Side chain by side chain: a minibinder for ComGE

The target is competence protein ComGE from Lactococcus.

Target sequence: MSLLVFFVTVVLEQVIQVKKQTAMENREIEALNVAHMAVDTGEKYLKLNGVEISIEETSTQMTIRESGEVLIVLEKK

Starting minibinder: EPRIPLSEDGTEGLVDRTLELQRRRLARLADAILRIIVTASFVAEYGGEGAVRIAESIAREAIDDLLD

Computed backbone of the complex, before any changes:
Amino acid sequence: MSLLVFFVTVVLEQVIQVKKQTAMENREIEALNVAHMAVDTGEKYLKLNGVEISIEETSTQMTIRESGEVLIVLEKK
Amino acid sequence: EPRIPLSEDGTEGLVDRTLELQRRRLARLADAILRIIVTASFVAEYGGEGAVRIAESIAREAIDDLLD
């Protein structure tokens, strides 16, 4: 394999992986923003821009879910 | 025992997670740019003049695209 083919392969892999992971992270950040709004307003349920947030709170922790999947667990001290 | 308002505790954790994700994006971007530069340097050391010029052009465009 020529040096240029090898180099182009490395470049394409890096660009593809960066863009893929960035898209996943942008989706999570969007969900965290909706969760932030829900916490600020005291809502236990909020659906905004296709993001569905539910919050379960106990004496020791707050569990925030997006469409049933756990997004983040916040521990109370 | 410190008493922290619930909204501040919840908000702080959410902000911390968001900042961590942003940090991961920056680290990944820096790592990708470094790998492109190092591989281009390999072409510059062992490649012919035409290959070097093509590699430089491709690396510049890829880095510009990643920084957009």

Every structure and outcome here is computed, with no binding measurements involved.

The first step is p.Thr39Ala vs. the starting design: predicted advantage to the variant. In the binder's first helix, Thr39 lies against target Phe6, Phe7 and Val10. Alanine gives up Phe6 but keeps the other two. A small nonpolar group probably suits this greasy patch better than one carrying a hydroxyl. The variant becomes the incumbent, the best design so far.

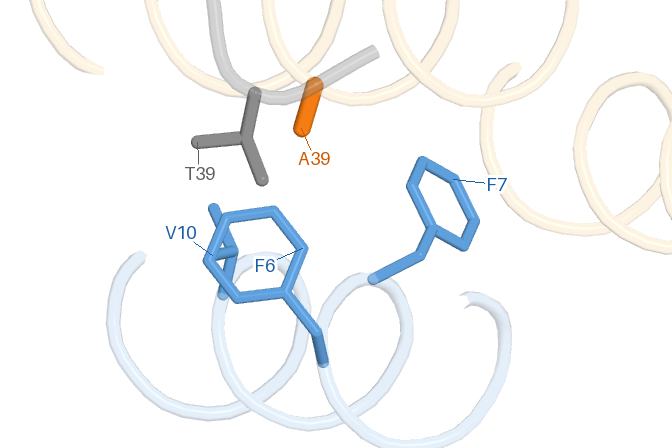
Binder p.Thr39Ala beside target Phe6, Phe7 and Val10, with the old side chain gray, the new one orange and target residues blue. Throughout, dashed lines are the polar contacts of just the one model drawn; the text counts only contacts that most of the models share.

Should the binder carry p.Thr11Gly, its predicted affinity will fall. Thr11, early in the first helix, rests on target His36 and Val39, which glycine hardly reaches. Lost packing and a floppier helix are both plausible costs, and threonine stays.

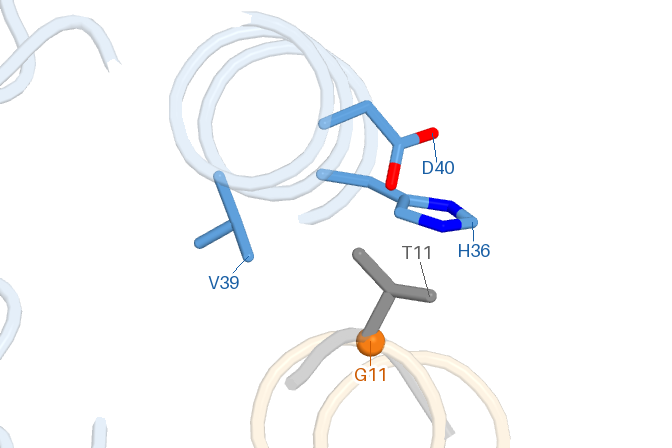
Binder p.Thr11Gly near target His36, Val39 and Asp40.

Next is p.Leu21Ile in the binder's first helix, which strengthens predicted binding. Leucine contacts target Glu28 and Ile29; isoleucine keeps both and adds Glu25, perhaps because its earlier branch fits the target helix more closely. Nearby, binder Arg25 leaves target Thr22 and gains a salt bridge with Glu25. Ile21 joins the incumbent.

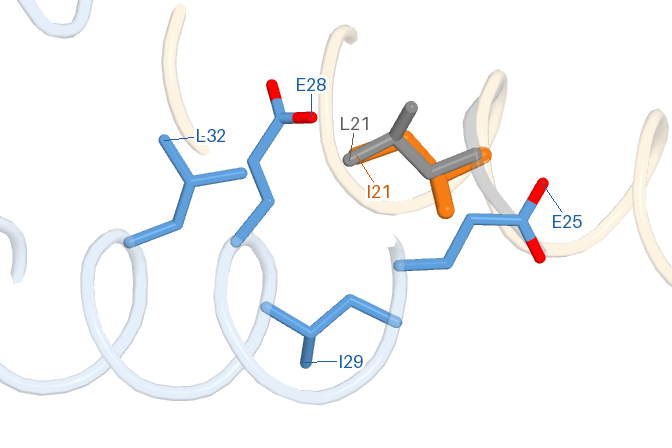
Binder p.Leu21Ile with target Glu25, Glu28, Ile29 and Leu32.

The variant with p.Gly10Pro and p.Ala40Thr should, by prediction, bind more tightly than the incumbent. Gly10 only brushes target Leu74, whereas proline settles against Val39 and Met62, and its rigid ring is often comfortable at the start of a helix. Thr40 has less contact with target Phe7 than alanine did, and binder Ile58 loses target Val11. Proline offers the easier explanation, but neither substitution is tested alone. Both are carried forward.

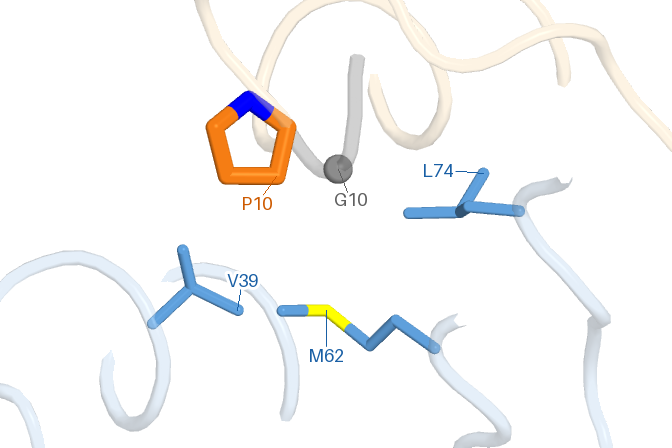
Binder p.Gly10Pro with target Val39, Met62 and Leu74.

After p.Ile4Val and p.Thr11Gly together, modelled binding remains comparable. In the binder's short strand, valine preserves isoleucine's contacts with target Ile72 and Leu74 and its backbone hydrogen bonds to Val73 and Glu75. Gly11 again all but lets go of His36 and Val39. Elsewhere, binder Asp9 approaches the like-charged target Asp40, and binder Asp65 gains a backbone hydrogen bond to Lys19. Neither substitution is kept.

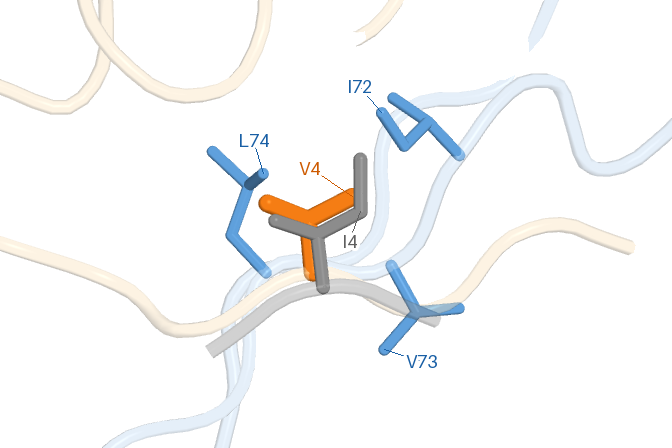
Binder p.Ile4Val beside target Ile72, Val73 and Leu74.

With p.Phe42Arg, binding holds steady, per the model. Phe42, late in the binder's first helix, merely grazes target Leu3, and arginine finds no lasting partner. There seems to be little at stake here, and the incumbent stands.

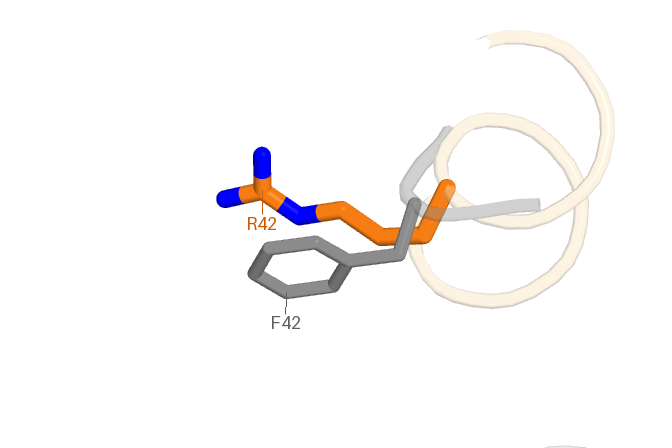
Binder p.Phe42Arg, with no target residue close enough to be drawn.

The pair p.Arg3His and p.Ile4Val vs. the incumbent: a predicted tie. Binder Arg3 hydrogen-bonds to target Gln61, lies along Val73 and Glu75, and forms a salt bridge with the latter. In the variant, neither His3 nor Val4 holds a steady contact, although binder Leu14 picks up target Leu74. The contacts do not explain why so large a loss costs so little. The pair is set aside.

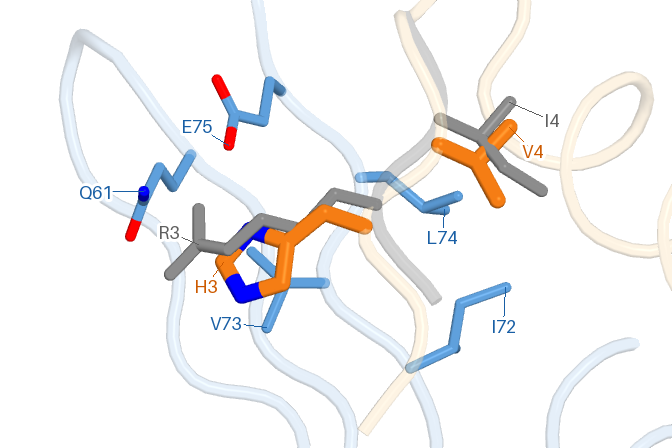
Binder p.Arg3His and p.Ile4Val with target Gln61, Ile72, Val73, Leu74 and Glu75.

Should the current incumbent carry p.Thr11Gly alone, its predicted affinity will hold steady. Contact with target His36 and Val39 fades just as it did when this substitution was a setback. The binder has since acquired Ile21, Pro10 and Thr40, and Pro10's own contact with Val39 may make threonine less necessary. Thr11 is retained.

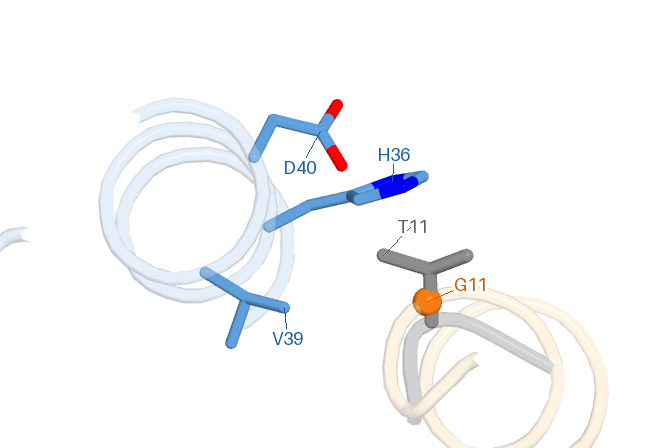
Binder p.Thr11Gly alongside target His36, Val39 and Asp40.

Combining p.Ile4Val in the binder's strand with p.Leu21Ile's position changed again, as p.Ile21Tyr, sharply weakens predicted binding. In the incumbent, Ile4 lies on target Ile72 and Leu74, and Ile21 nestles among Glu25, Glu28 and Ile29. The variant cannot be placed reliably, so its contacts are unknown. Since Val4 has been tolerated in other pairs, suspicion falls on tyrosine's bulky ring, though it is not tested alone. Both isoleucines stay.

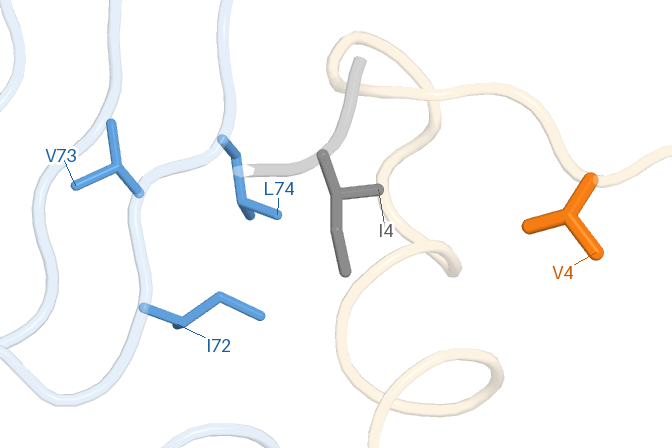
Binder p.Ile4Val, laid onto the incumbent's pose, with target Ile72, Val73 and Leu74.

The p.Val15Arg variant is expected to bind about as well as the incumbent. Val15, in the first helix, only skims target His36, and arginine makes no persistent contact. Binder Asp65 gains its backbone hydrogen bond to Lys19, with no evident benefit. Position 15 looks peripheral, and valine remains.

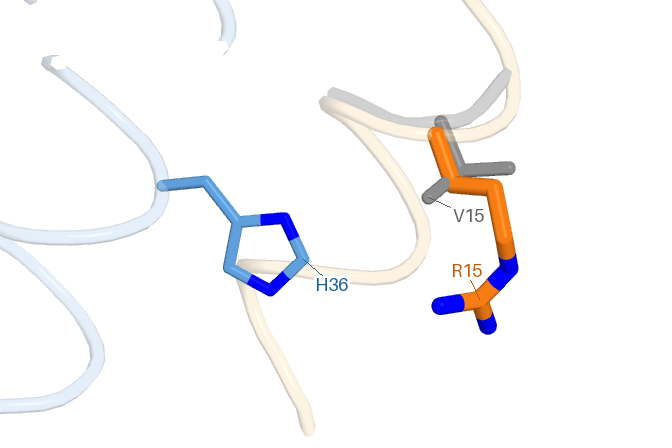
Binder p.Val15Arg near target His36.

Computed binding after p.Leu6Ile remains comparable. In the loop following the binder's strand, leucine touches target Leu74 and Lys76 and makes a backbone hydrogen bond with Glu75. Isoleucine keeps all but Lys76. Target Leu74 loses binder Ile4 and gains Leu14, while Asp65 again bonds to Lys19 through the backbone. These small trades may cancel, and the incumbent is unchanged.

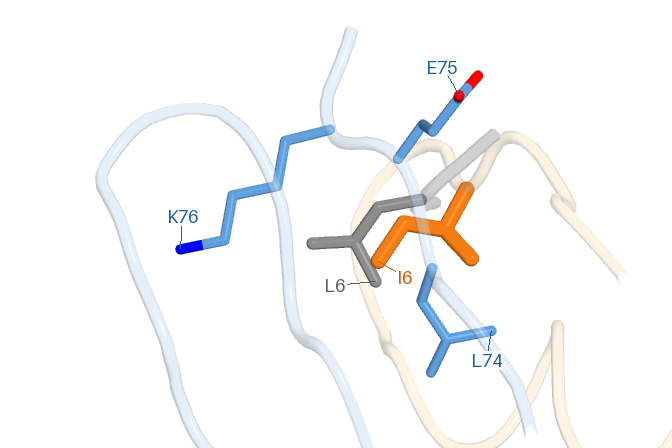
Binder p.Leu6Ile with target Leu74, Glu75 and Lys76.

With p.Asp65Leu, binding stays level, per the model. Asp65, near the end of the binder's second helix, forms a salt bridge with target Lys19. Leucine cannot pair with that charge and makes a backbone hydrogen bond to it instead. The salt bridge appears dispensable, as exposed ones often are, but the substitution is not adopted.

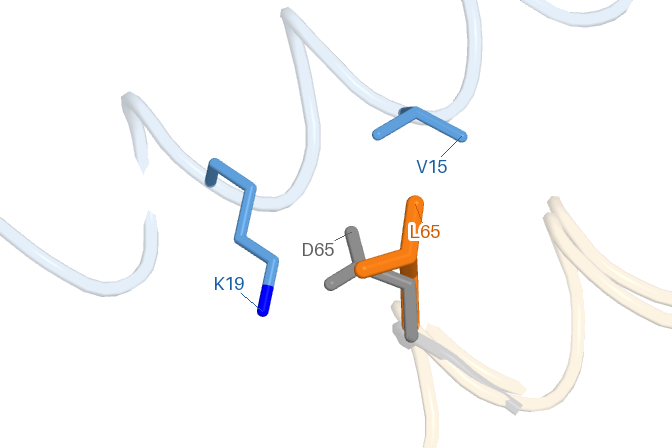
Binder p.Asp65Leu beside target Val15 and Lys19.

Now p.Arg17His vs. the incumbent: a large predicted advantage to the incumbent. From the first helix, Arg17 forms a salt bridge with target Glu28 while lying across Leu32 and Ile72. The histidine variant yields no trustworthy binding arrangement. Shorter and mostly uncharged, histidine probably cannot both reach the acid and cover the hydrophobic pair. Arginine stays.

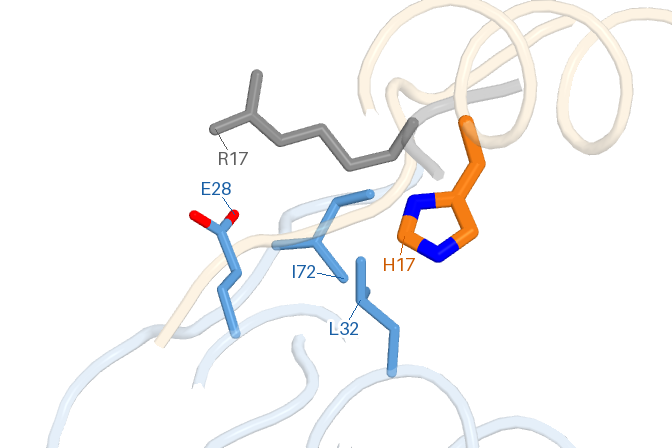
Binder p.Arg17His, laid onto the incumbent's pose, with target Glu28, Leu32 and Ile72.

Should the binder carry p.Ser7Asn, its predicted affinity will stay about the same. Ser7 sits in a loop with no regular target partner, and asparagine just brushes Lys77, while binder Glu1 slips off target Val70. Exchanging small polar residues at this fringe seems to matter little, so serine remains.

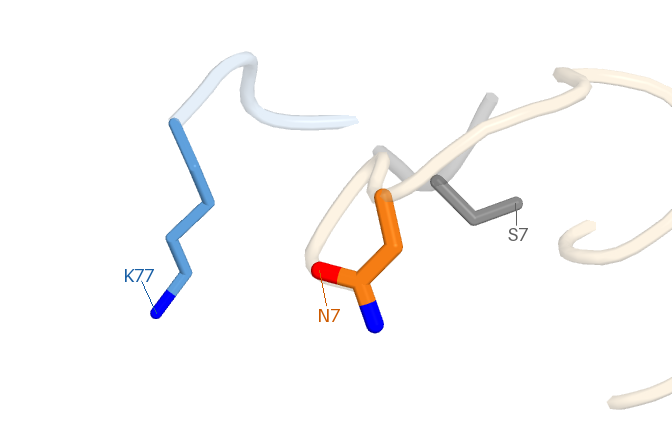
Binder p.Ser7Asn near target Lys77.

In the binder's second helix, p.Ile54Met leaves predicted binding as it is. Isoleucine rests against target Leu4, which the more flexible methionine scarcely meets. That contact apparently contributes little on its own, and Ile54 is kept.

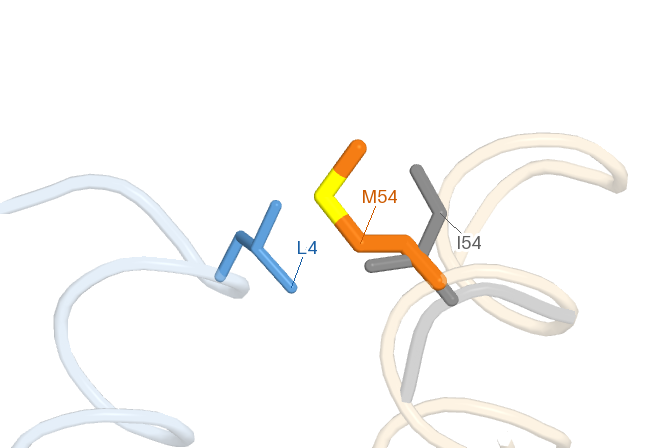
Binder p.Ile54Met beside target Leu4.

The p.Leu14Ile variant should, by prediction, match the incumbent's binding. From the first helix, leucine contacts target Ala35, His36, Ile64 and Ile72. Isoleucine trades Ile72 for Leu32 and Val39, so this largely hydrophobic site seems to accept either shape. Leucine stays.

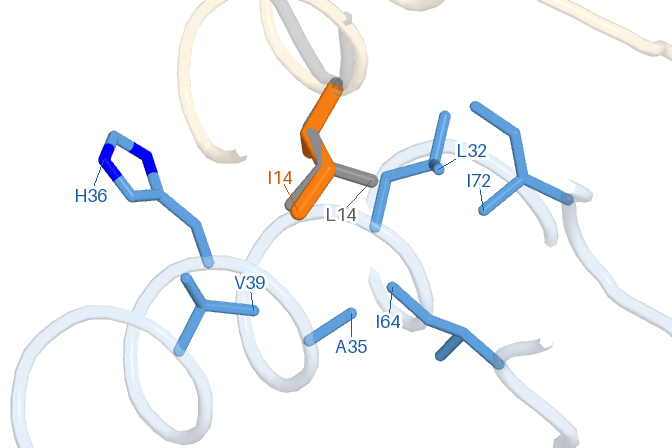
Binder p.Leu14Ile among target Leu32, Ala35, His36, Val39, Ile64 and Ile72.

The best design overall carries p.Gly10Pro, p.Leu21Ile, p.Thr39Ala and p.Ala40Thr. It is predicted to bind far better than the starting design, with a confidently modelled interface.

Final minibinder: EPRIPLSEDPTEGLVDRTLEIQRRRLARLADAILRIIVATSFVAEYGGEGAVRIAESIAREAIDDLLD

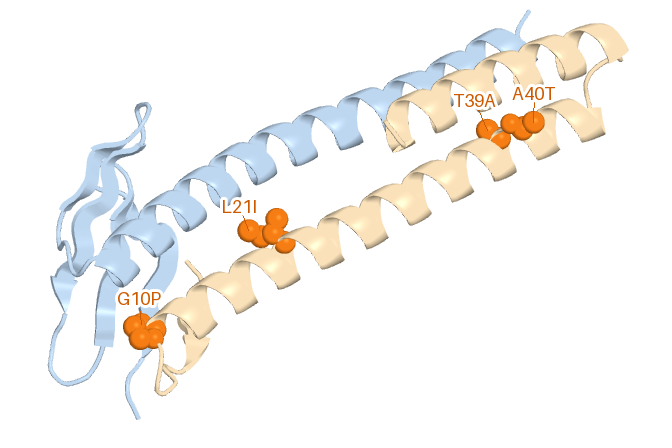
The final complex, with the target pale blue, the binder pale orange and side chains that differ from the start as orange spheres.

The predictions favor a binder whose long first helix presents closely fitted side chains to ComGE. They favor arginine at binder position 17, spanning target Glu28, Leu32 and Ile72; isoleucine at 21, against Glu25, Glu28 and Ile29; and a small nonpolar residue at 39, against Phe7 and Val10. Position 14 takes leucine or isoleucine. Pro10, on target Val39 and Met62, is favored in company with Thr40.

Binder Arg25 and Arg28 pair with target Glu25, and Ile36, Val43, Ala55, Ile58 and Leu66 line the hydrophobic stretch from target Leu3 to Val18, though none is varied here. The binder's opening strand pairs with target Val73 and Glu75 but tolerates the changes tried at positions 3 and 6, as do positions 7, 15, 42, 54 and 65.

The predictions argue against histidine at 17 and, less certainly, a large aromatic ring at 21. Glycine at 11 is also best avoided: depending on the surrounding design, it is either costly or neutral.